Interviewer: The target is a glutaredoxin domain-containing protein from Peronosporaceae: MNAQTCVVLTSSMVSIAEQKYQIGHLKQLLDGNKIAYTEVDCSLEENKETRNHYFEASGIRANYPQVFLQDPEGKDIQYIGSFKEIQVRTRHQRCVTSFHAARFLTAMHT

The starting minibinder is: MFFLAMLIQIIFFKEDYKGDPEAVSLADELFSTLKELQDQGGKGEKEIKEKNKKEDLKVAKDKSLNDREKEIKVLKNKIEIAKKYL

A model of the two together, with the target as the first chain:
Amino acid sequence: MNAQTCVVLTSSMVSIAEQKYQIGHLKQLLDGNKIAYTEVDCSLEENKETRNHYFEASGIRANYPQVFLQDPEGKDIQYIGSFKEIQVRTRHQRCVTSFHAARFLTAMHT
Amino acid sequence: MFFLAMLIQIIFFKEDYKGDPEAVSLADELFSTLKELQDQGGKGEKEIKEKNKKEDLKVAKDKSLNDREKEIKVLKNKIEIAKKYL
């Protein structure tokens, strides 16, 4: 039984070319490594309440994609980062910068 | 949540290091080990998190290692620690 799910906030109306490519690249990476995720298109009216819920957790509104981990009930939501934030954190998770990454993850868990 | 977050980070690491066969091979081994632990219900999550933090800090302070050597050592340490909980 898998207790965690990955949720990705995207938008089909994003005008920034970099974010467009990052959304596609993130999805390709997750699909290629068989990581299941739920996509929430934040440009859709039907997703308004859902997207606002995740925006409260991240504190970010107009920066896509946003990646979250949550339990099946959706009560423990953890913002993992945007594509760029995860990429930068991974590059800076070399031993010199791993302390910042650990503090970031710890703050998001509690 | 720790294991799934690490799996995602490993995916990004592999993308950045795709020209380095040793780094990719170790990243694949770590990914498989953590995926198995996650499938078993996340056994040892808290212990692995704390041990990884301690060992990563030790590697960061080792001035005899360059950046790449530190990355390789970190991956090897994480694999060793994770396998104790399989």
């Amino acid at each position: 039984m898998n207790a965690q799910t990955c949720v990705v906030l995207t938008s089909s109306m994003v005008s920034i070319a970099e974010q467009k490519y990052q959304i596609g690249h993130l999805k390709q990476l997750l699909d290629g490594n068989k990581i299941a995720y739920t996509e929430v298109d934040c440009s859709l009216e039907e997703n308004k309440e859902t997207r606002n819920h995740y925006f409260e957790a991240s504190g970010i509104r107009a920066n896509y994609p946003q990646v979250f981990l949550q339990d099946p009930e959706g009560k423990d939501i953890q913002y993992i980062g945007s594509f760029k934030e995860i990429q930068v954190r991974t590059r800076h998770q070399r031993c010199v910068t791993s302390f910042h990454a650990a503090r970031f993850l710890t703050a998001m868990h509690t | 949540m720790f294991f799934l977050a690490m799996l995602i980070q490993i995916i990004f690491f592999k993308e950045d290091y795709k020209g380095d066969p040793e780094a990719v091979s170790l990243a694949d081994e770590l990914f498989s080990t953590l995926k198995e632990l996650q499938d078993q219900g996340g056994k040892g999550e808290k212990e692995i998190k704390e041990k990884n933090k301690k060992e990563d800090l030790k590697v960061a302070k080792d001035k005899s290692l360059n950046d790449r050597e530190k990355e390789i050592k970190v991956l090897k340490n994480k694999i060793e620690i994770a396998k104790k909980y399989l």

Designer: All structures and substitution effects here are computed predictions, not measurements.

Interviewer: Would you expect the binder substitutions I8A, Q9N and K14N together to destabilise the complex?

Designer: Yes, it is likely destabilised severely. In the binder's first helix, Ile8 grazes target Cys6, Val67 and Leu69, while Gln9 and Lys14 hydrogen-bond to target Gln93 and Asn33, respectively. Shorter side chains may fall out of reach, but the variant has no reliable pose to confirm that. The starting design remains the incumbent.

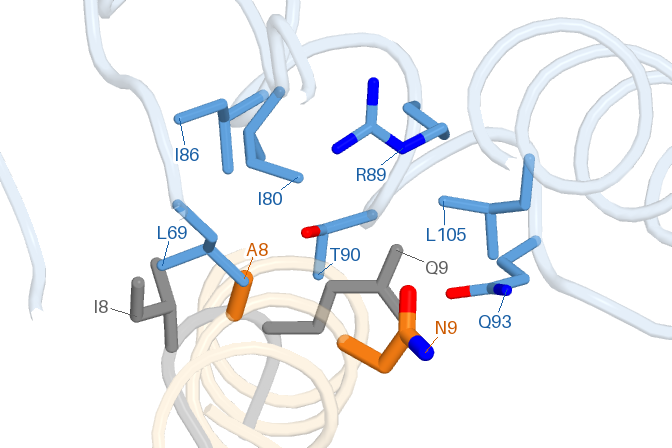
I8A and Q9N are laid onto the earlier pose, with old side chains gray, new ones orange, and target residues including Leu69 and Gln93 blue. Each close-up shows one of several predicted models, with close polar atoms joined by dashes; the text goes by what most predictions agree on, which may be fewer bonds.

Interviewer: Does F12W weaken or strengthen binding?

Designer: It weakens predicted binding. Binder Phe12 nestles against target Leu26, Phe83, Ile86, Gln87 and Thr90, a largely hydrophobic patch. Tryptophan meets target Leu26 and Phe99, and the binder shifts, losing contacts such as that of its Asp16 with target Arg91. The larger ring probably fits the patch poorly.

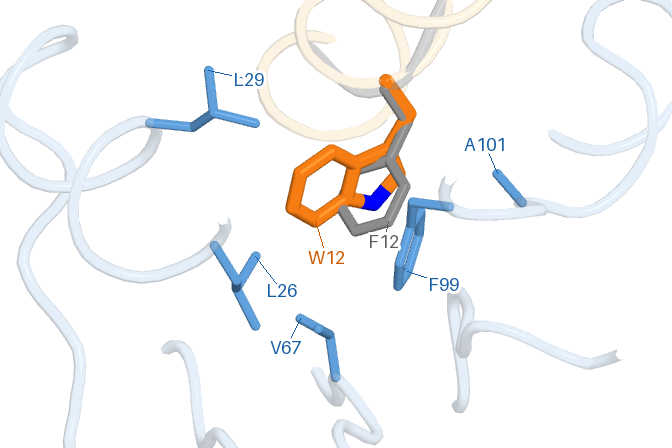
F12W is shown with the old binder laid onto the new pose, near target Leu26, Leu29 and Phe99.

Interviewer: Where does a variant with L4F and F12Y stand relative to the incumbent?

Designer: Behind it in predicted binding. Binder Leu4 lies against target Gln4, Thr5, Cys6 and Leu69. Phenylalanine adds bulk there, while tyrosine brings a hydroxyl to the hydrophobic patch around binder position 12. Either could interfere, and the variant's placement is too uncertain to tell.

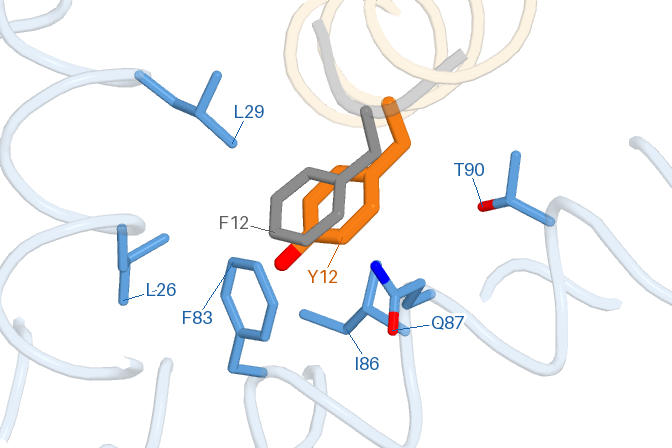
F12Y is shown among target Leu26, Phe83, Ile86 and Thr90.

Interviewer: How does E71Y look for binding?

Designer: Unremarkable, with predicted binding about unchanged. Glu71, in the binder's fourth helix, rests against target Arg94, and tyrosine does likewise. The negative charge seems to contribute little in this design, and the incumbent stays.

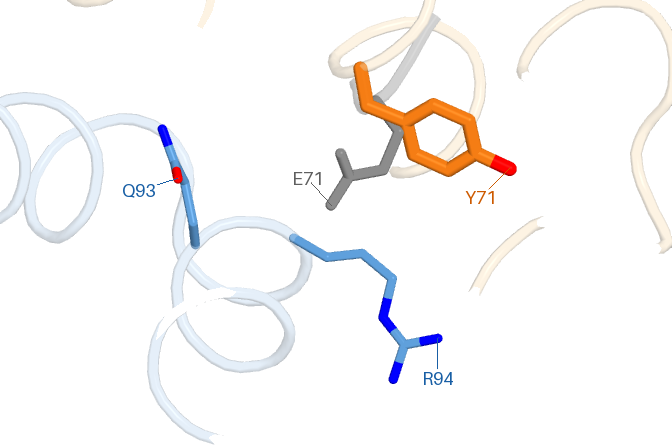
E71Y is shown beside target Gln93 and Arg94.

Interviewer: Do I8V, F13H and K70L bring a gain in affinity?

Designer: No, they reduce predicted affinity. Binder Ile8 makes only light contact, Phe13 brushes target Thr90, and binder Lys70 has no consistent partner. Valine and histidine may leave the first helix too little hydrophobic surface, but with no dependable new pose, the contacts do not explain the loss.

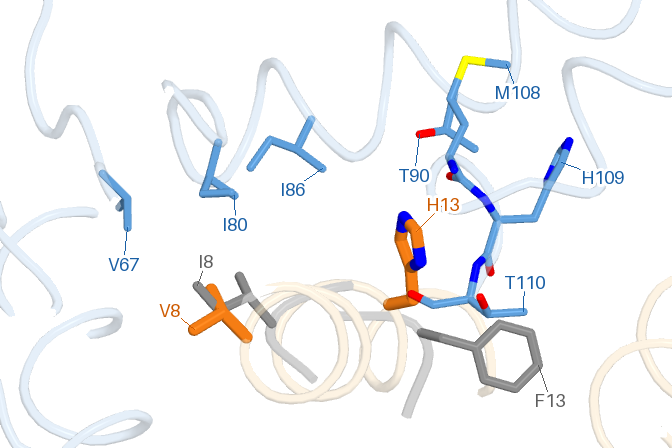
F13H and I8V are shown near target Val67, Ile80, Ile86 and Thr90.

Interviewer: What happens when the binder carries M1S and D56L?

Designer: Binding probably improves. Binder Met1 has a backbone hydrogen bond to target Gln4 and lies across neighbours including Leu69 and Gln78, all of which serine only skims. In the binder's third helix, Asp56 hardly reaches target Ser98, whereas leucine settles against target Val96. The pose shifts, and binder Asp16 gains contact with target Arg94. The new hydrophobic pairing may help, though neither substitution is tested alone. Both carry forward into the new incumbent.

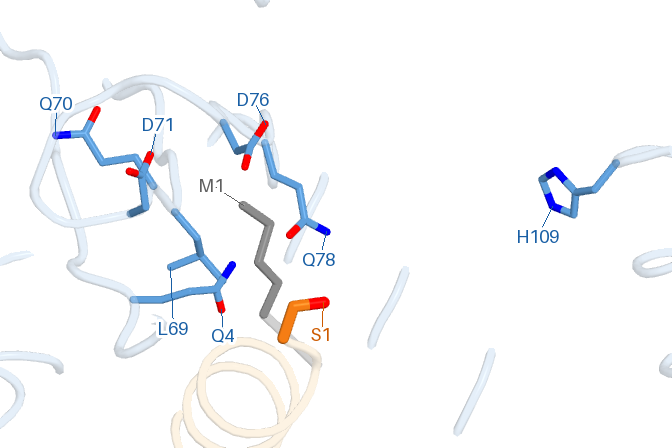
M1S is shown near target Gln4, Leu69, Gln70 and Gln78.

Interviewer: Would you expect S1L to destabilise that complex?

Designer: Yes, it is likely destabilised. Where serine touches lightly, leucine presses against target Thr5, Leu69, Gln70 and Asp71. That surface is mostly polar, so covering it with a greasy side chain may cost more than it returns. Serine stays.

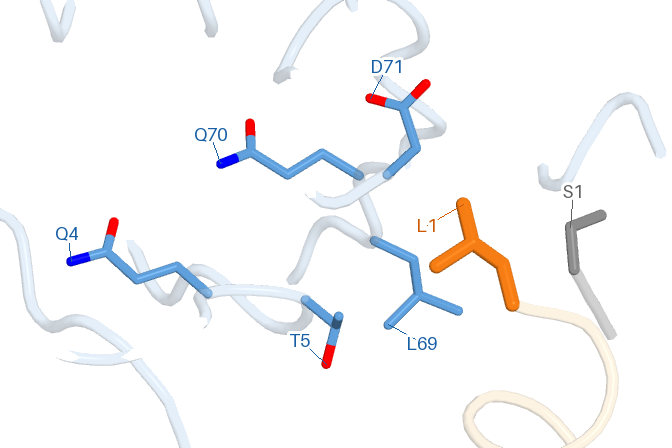
S1L is shown beside target Thr5, Leu69, Gln70 and Asp71.

Interviewer: Do L4A, F12H and F13M weaken or strengthen binding?

Designer: They are predicted to weaken it greatly, leaving no trustworthy pose. In the incumbent, Leu4 contacts target residues including Ile35 and Leu69, Phe12 occupies the hydrophobic patch, and Phe13 leans on target Arg94. Alanine removes nonpolar bulk, histidine adds polarity and methionine removes a ring, so several supports may fail together.

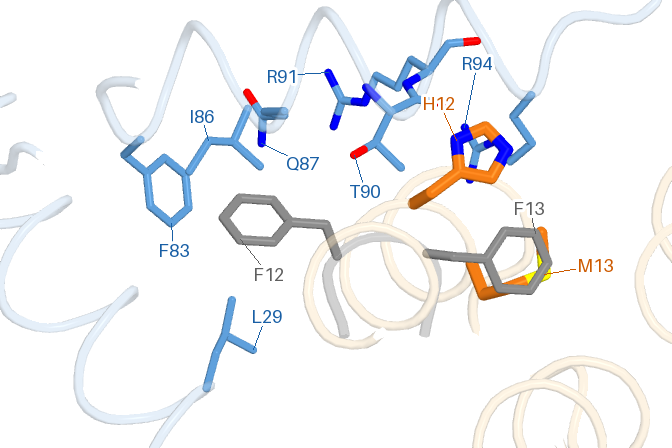
F12H and F13M are laid onto the earlier pose, near target Phe83, Ile86, Thr90 and Arg94.

Interviewer: Where does the trial with S1A, Y17G and K35R stand against the incumbent?

Designer: Ahead in predicted binding. Binder Ala1 makes a backbone hydrogen bond to target Gln4, and Gly17 gives up most of tyrosine's contact with target Arg94. In the binder's second helix, Lys35 has no lasting partner, but arginine hydrogen-bonds to the backbone of target Asn33 and Lys34, a role suited to its branched tip.

Target Arg94 also gains a backbone hydrogen bond with binder Asp16 and a salt bridge with binder Glu71, while binder Asp67 meets target Thr97. Removing the tyrosine may make room for the acids around that arginine, but the credit cannot be divided. All three substitutions carry forward.

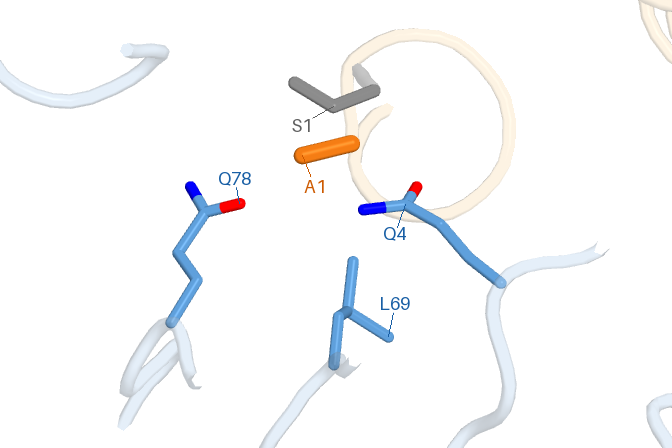
S1A is shown near target Gln4, Leu69 and Gln78.

Interviewer: How do F12L and D16E look for binding?

Designer: Very poor; predicted binding deteriorates sharply. Leucine reaches only target Gly81 and Phe83, abandoning most of phenylalanine's patch. Binder Asp16 forms salt bridges with target Arg91 and Arg94, but in the shifted pose glutamate lies near target Glu85, where like charges may repel. Binder Lys14 also loses its bond to target Asn33. Even conservative substitutions can apparently rearrange this interface.

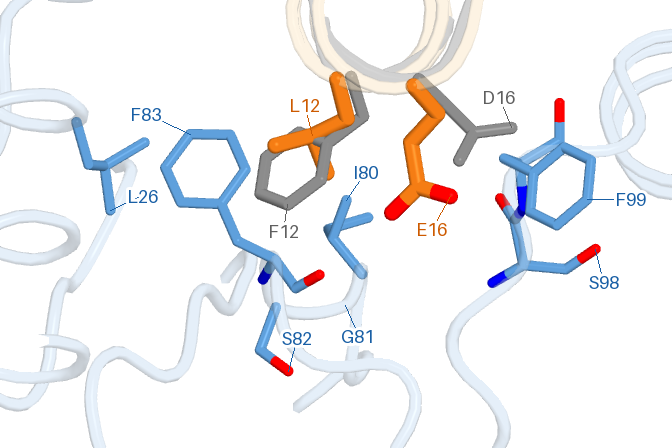
F12L and D16E are shown with the old binder laid onto the new pose, near target Leu26, Gly81 and Phe83.

Interviewer: Is I8W a gain-of-affinity substitution?

Designer: No, predicted affinity falls steeply, and the variant cannot be placed with confidence. Binder Ile8 only grazes target Cys6, Val67 and Leu69, but light contact need not mean spare room. Tryptophan is probably too large for the space.

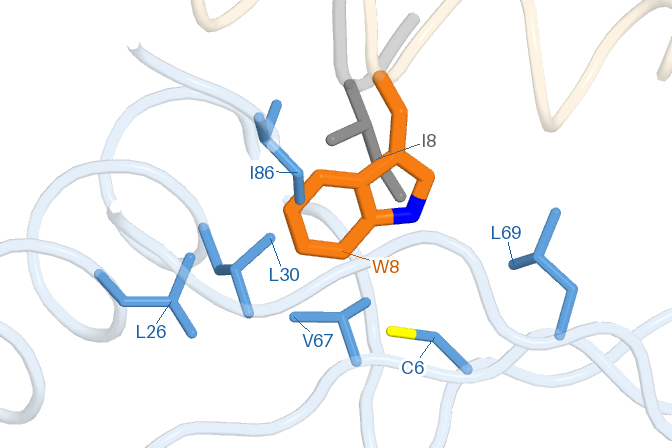
I8W is shown among target Cys6, Leu30, Val67 and Leu69.

Interviewer: What happens when the binder carries L4V and I11R?

Designer: Binding probably deteriorates badly, and no clear pose emerges. Binder Ile11 sits against target Leu29, Asn33 and Ile35, where arginine would bring a charge with no acidic partner. Valine may also shorten the reach of binder position 4 towards target Leu69. Either could be responsible.

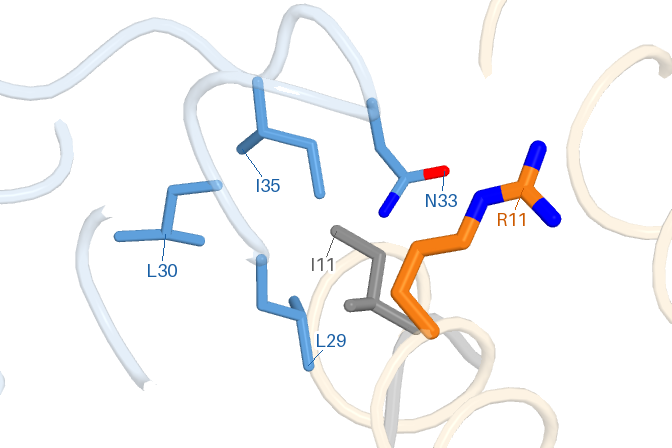
I11R is shown beside target Leu29, Leu30, Asn33 and Ile35.

Interviewer: Would you expect Q9I, R35K and L57I to destabilise the complex?

Designer: Yes, it is likely destabilised. Binder Ile9 trades glutamine's faint contacts around target Gln93 for contact with target Met108. Binder Lys35 loses arginine's bonds to the target backbone, and Ile57 loses leucine's light touch around target Phe99. Binder Asp16 also gives up its backbone bond to target Arg94. This fits a useful role for binder Arg35 without isolating it.

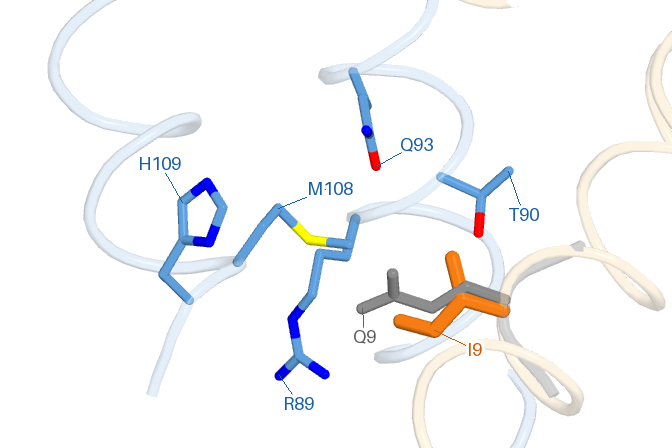
Q9I is shown near target Thr90, Gln93, Met108 and His109.

Interviewer: Do F12M and E15I weaken or strengthen binding?

Designer: They weaken modelled binding, and the binder adopts a different pose. Methionine keeps target Phe83 but otherwise finds new neighbours, including target Val67 and Ala101. Binder Ile15 spreads over target Leu26, Leu29 and Phe83, yet cannot reproduce glutamate's hydrogen bond to target His25. The new contacts apparently do not compensate for those lost.

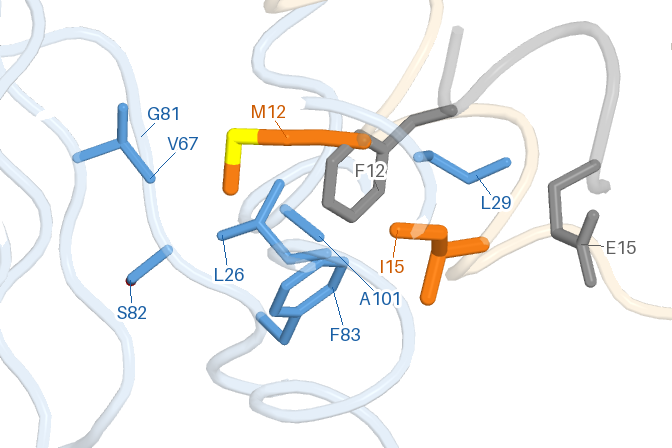
F12M and E15I are shown near target Leu26, Leu29, Val67 and Phe83.

Interviewer: Where does the variant with K14Q and K61F stand?

Designer: Far behind the incumbent in predicted binding. Binder Lys14 hydrogen-bonds to target Asn33, and Lys61, in the third helix, lies against target Phe99. Neither replacement holds a contact, so no aromatic pairing forms. The pose shifts, and binder Asp16 loses its backbone bond to target Arg94.

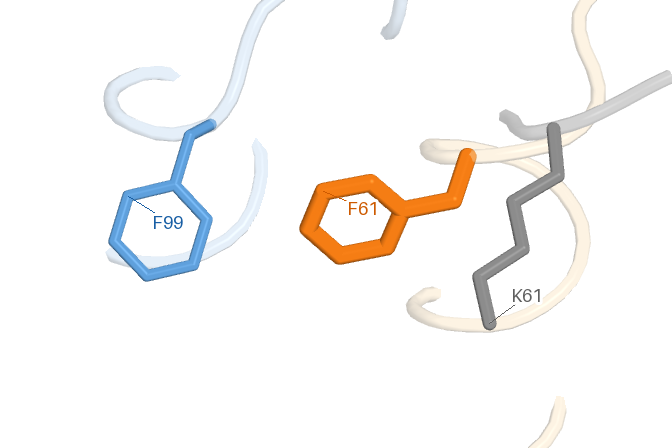
K61F is shown with target Phe99.

Interviewer: How do K14L and L57K look?

Designer: Very poor, with a large predicted loss of binding. Leucine's side chain cannot hydrogen-bond to target Asn33, and binder Lys57 loses the light contacts with target Phe99, Ala102 and Arg103. As the pose shifts, binder Asp16 loses both its salt bridge and its backbone bond to target Arg94. Replacing binder Lys14 again accompanies a steep decline, although never on its own.

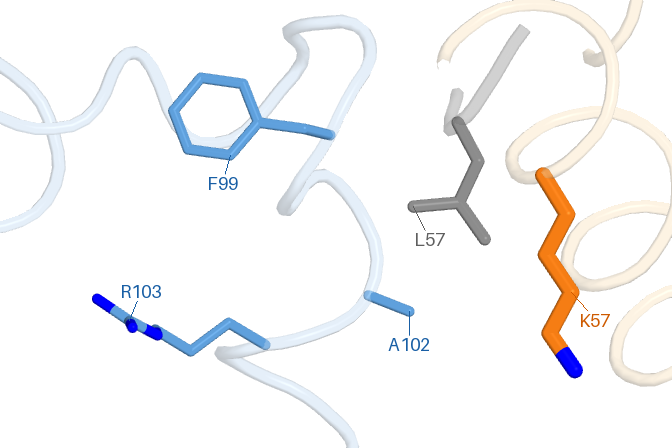
L57K is shown near target Phe99, Ala102 and Arg103.

Interviewer: Is A1S a gain-of-affinity substitution?

Designer: Yes, predicted affinity improves. Serine keeps the backbone hydrogen bond to target Gln4 and also rests against that residue, although binder Lys61 and Asp67 lose contact with target Phe99 and Thr97. A small polar residue seems to suit this edge, which suggests that S1A is not the source of the earlier gain. This variant becomes the incumbent.

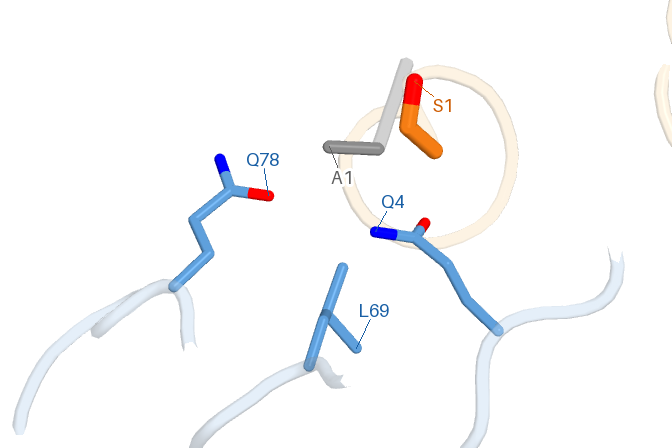
A1S is shown beside target Gln4, Leu69 and Gln78.

Interviewer: What happens when the binder carries V74L?

Designer: Binding probably stays about level. Val74, in the binder's fourth helix, touches target Thr97, whereas leucine has no persistent partner. That contact seems dispensable, and the incumbent keeps valine.

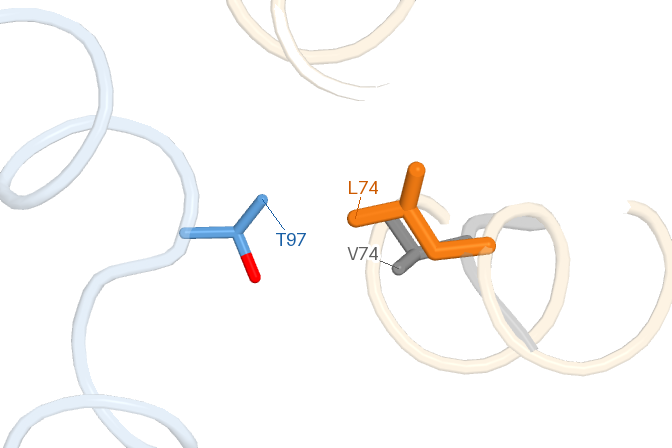
V74L is shown with target Thr97.

Interviewer: Which design is best overall?

Designer: The one carrying M1S, Y17G, K35R and D56L. It has a confidently modelled interface and is predicted to bind far better than the start: SFFLAMLIQIIFFKEDGKGDPEAVSLADELFSTLRELQDQGGKGEKEIKEKNKKELLKVAKDKSLNDREKEIKVLKNKIEIAKKYL

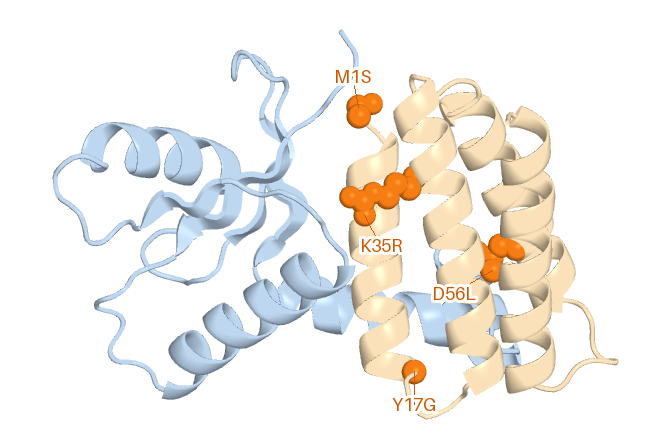
The whole final complex is shown with the target pale blue, the binder pale orange, and side chains that differ from the start as orange spheres.

Interviewer: What does this target want from a binder?

Designer: The predictions favor a first helix with closely fitted hydrophobic side chains. Binder Phe12 covers the patch around target Leu26, Phe83 and Ile86, while binder Leu4, Leu7 and Ile11 extend the contact across target Leu69, Ile35 and Leu29.

Around that core, they favor polar partners: binder Lys14 for target Asn33, Glu15 for target His25, Asp16 for target Arg91 and Arg94, and Arg35 for the backbone of target Asn33 and Lys34. They also favor a small polar serine at binder position 1, glycine at 17, and leucine at 56 against target Val96 and Thr97. Most of these preferences rest on contacts and combined substitutions, while binder positions 71 and 74 each tolerate the single change tried.

The clearest things to avoid are tryptophan at binder position 8 or 12 and leucine at position 1, each of which lowers predicted binding on its own. The combined trials also argue against other replacements of binder Phe12, changing Leu4 or Lys14, and placing arginine at position 11.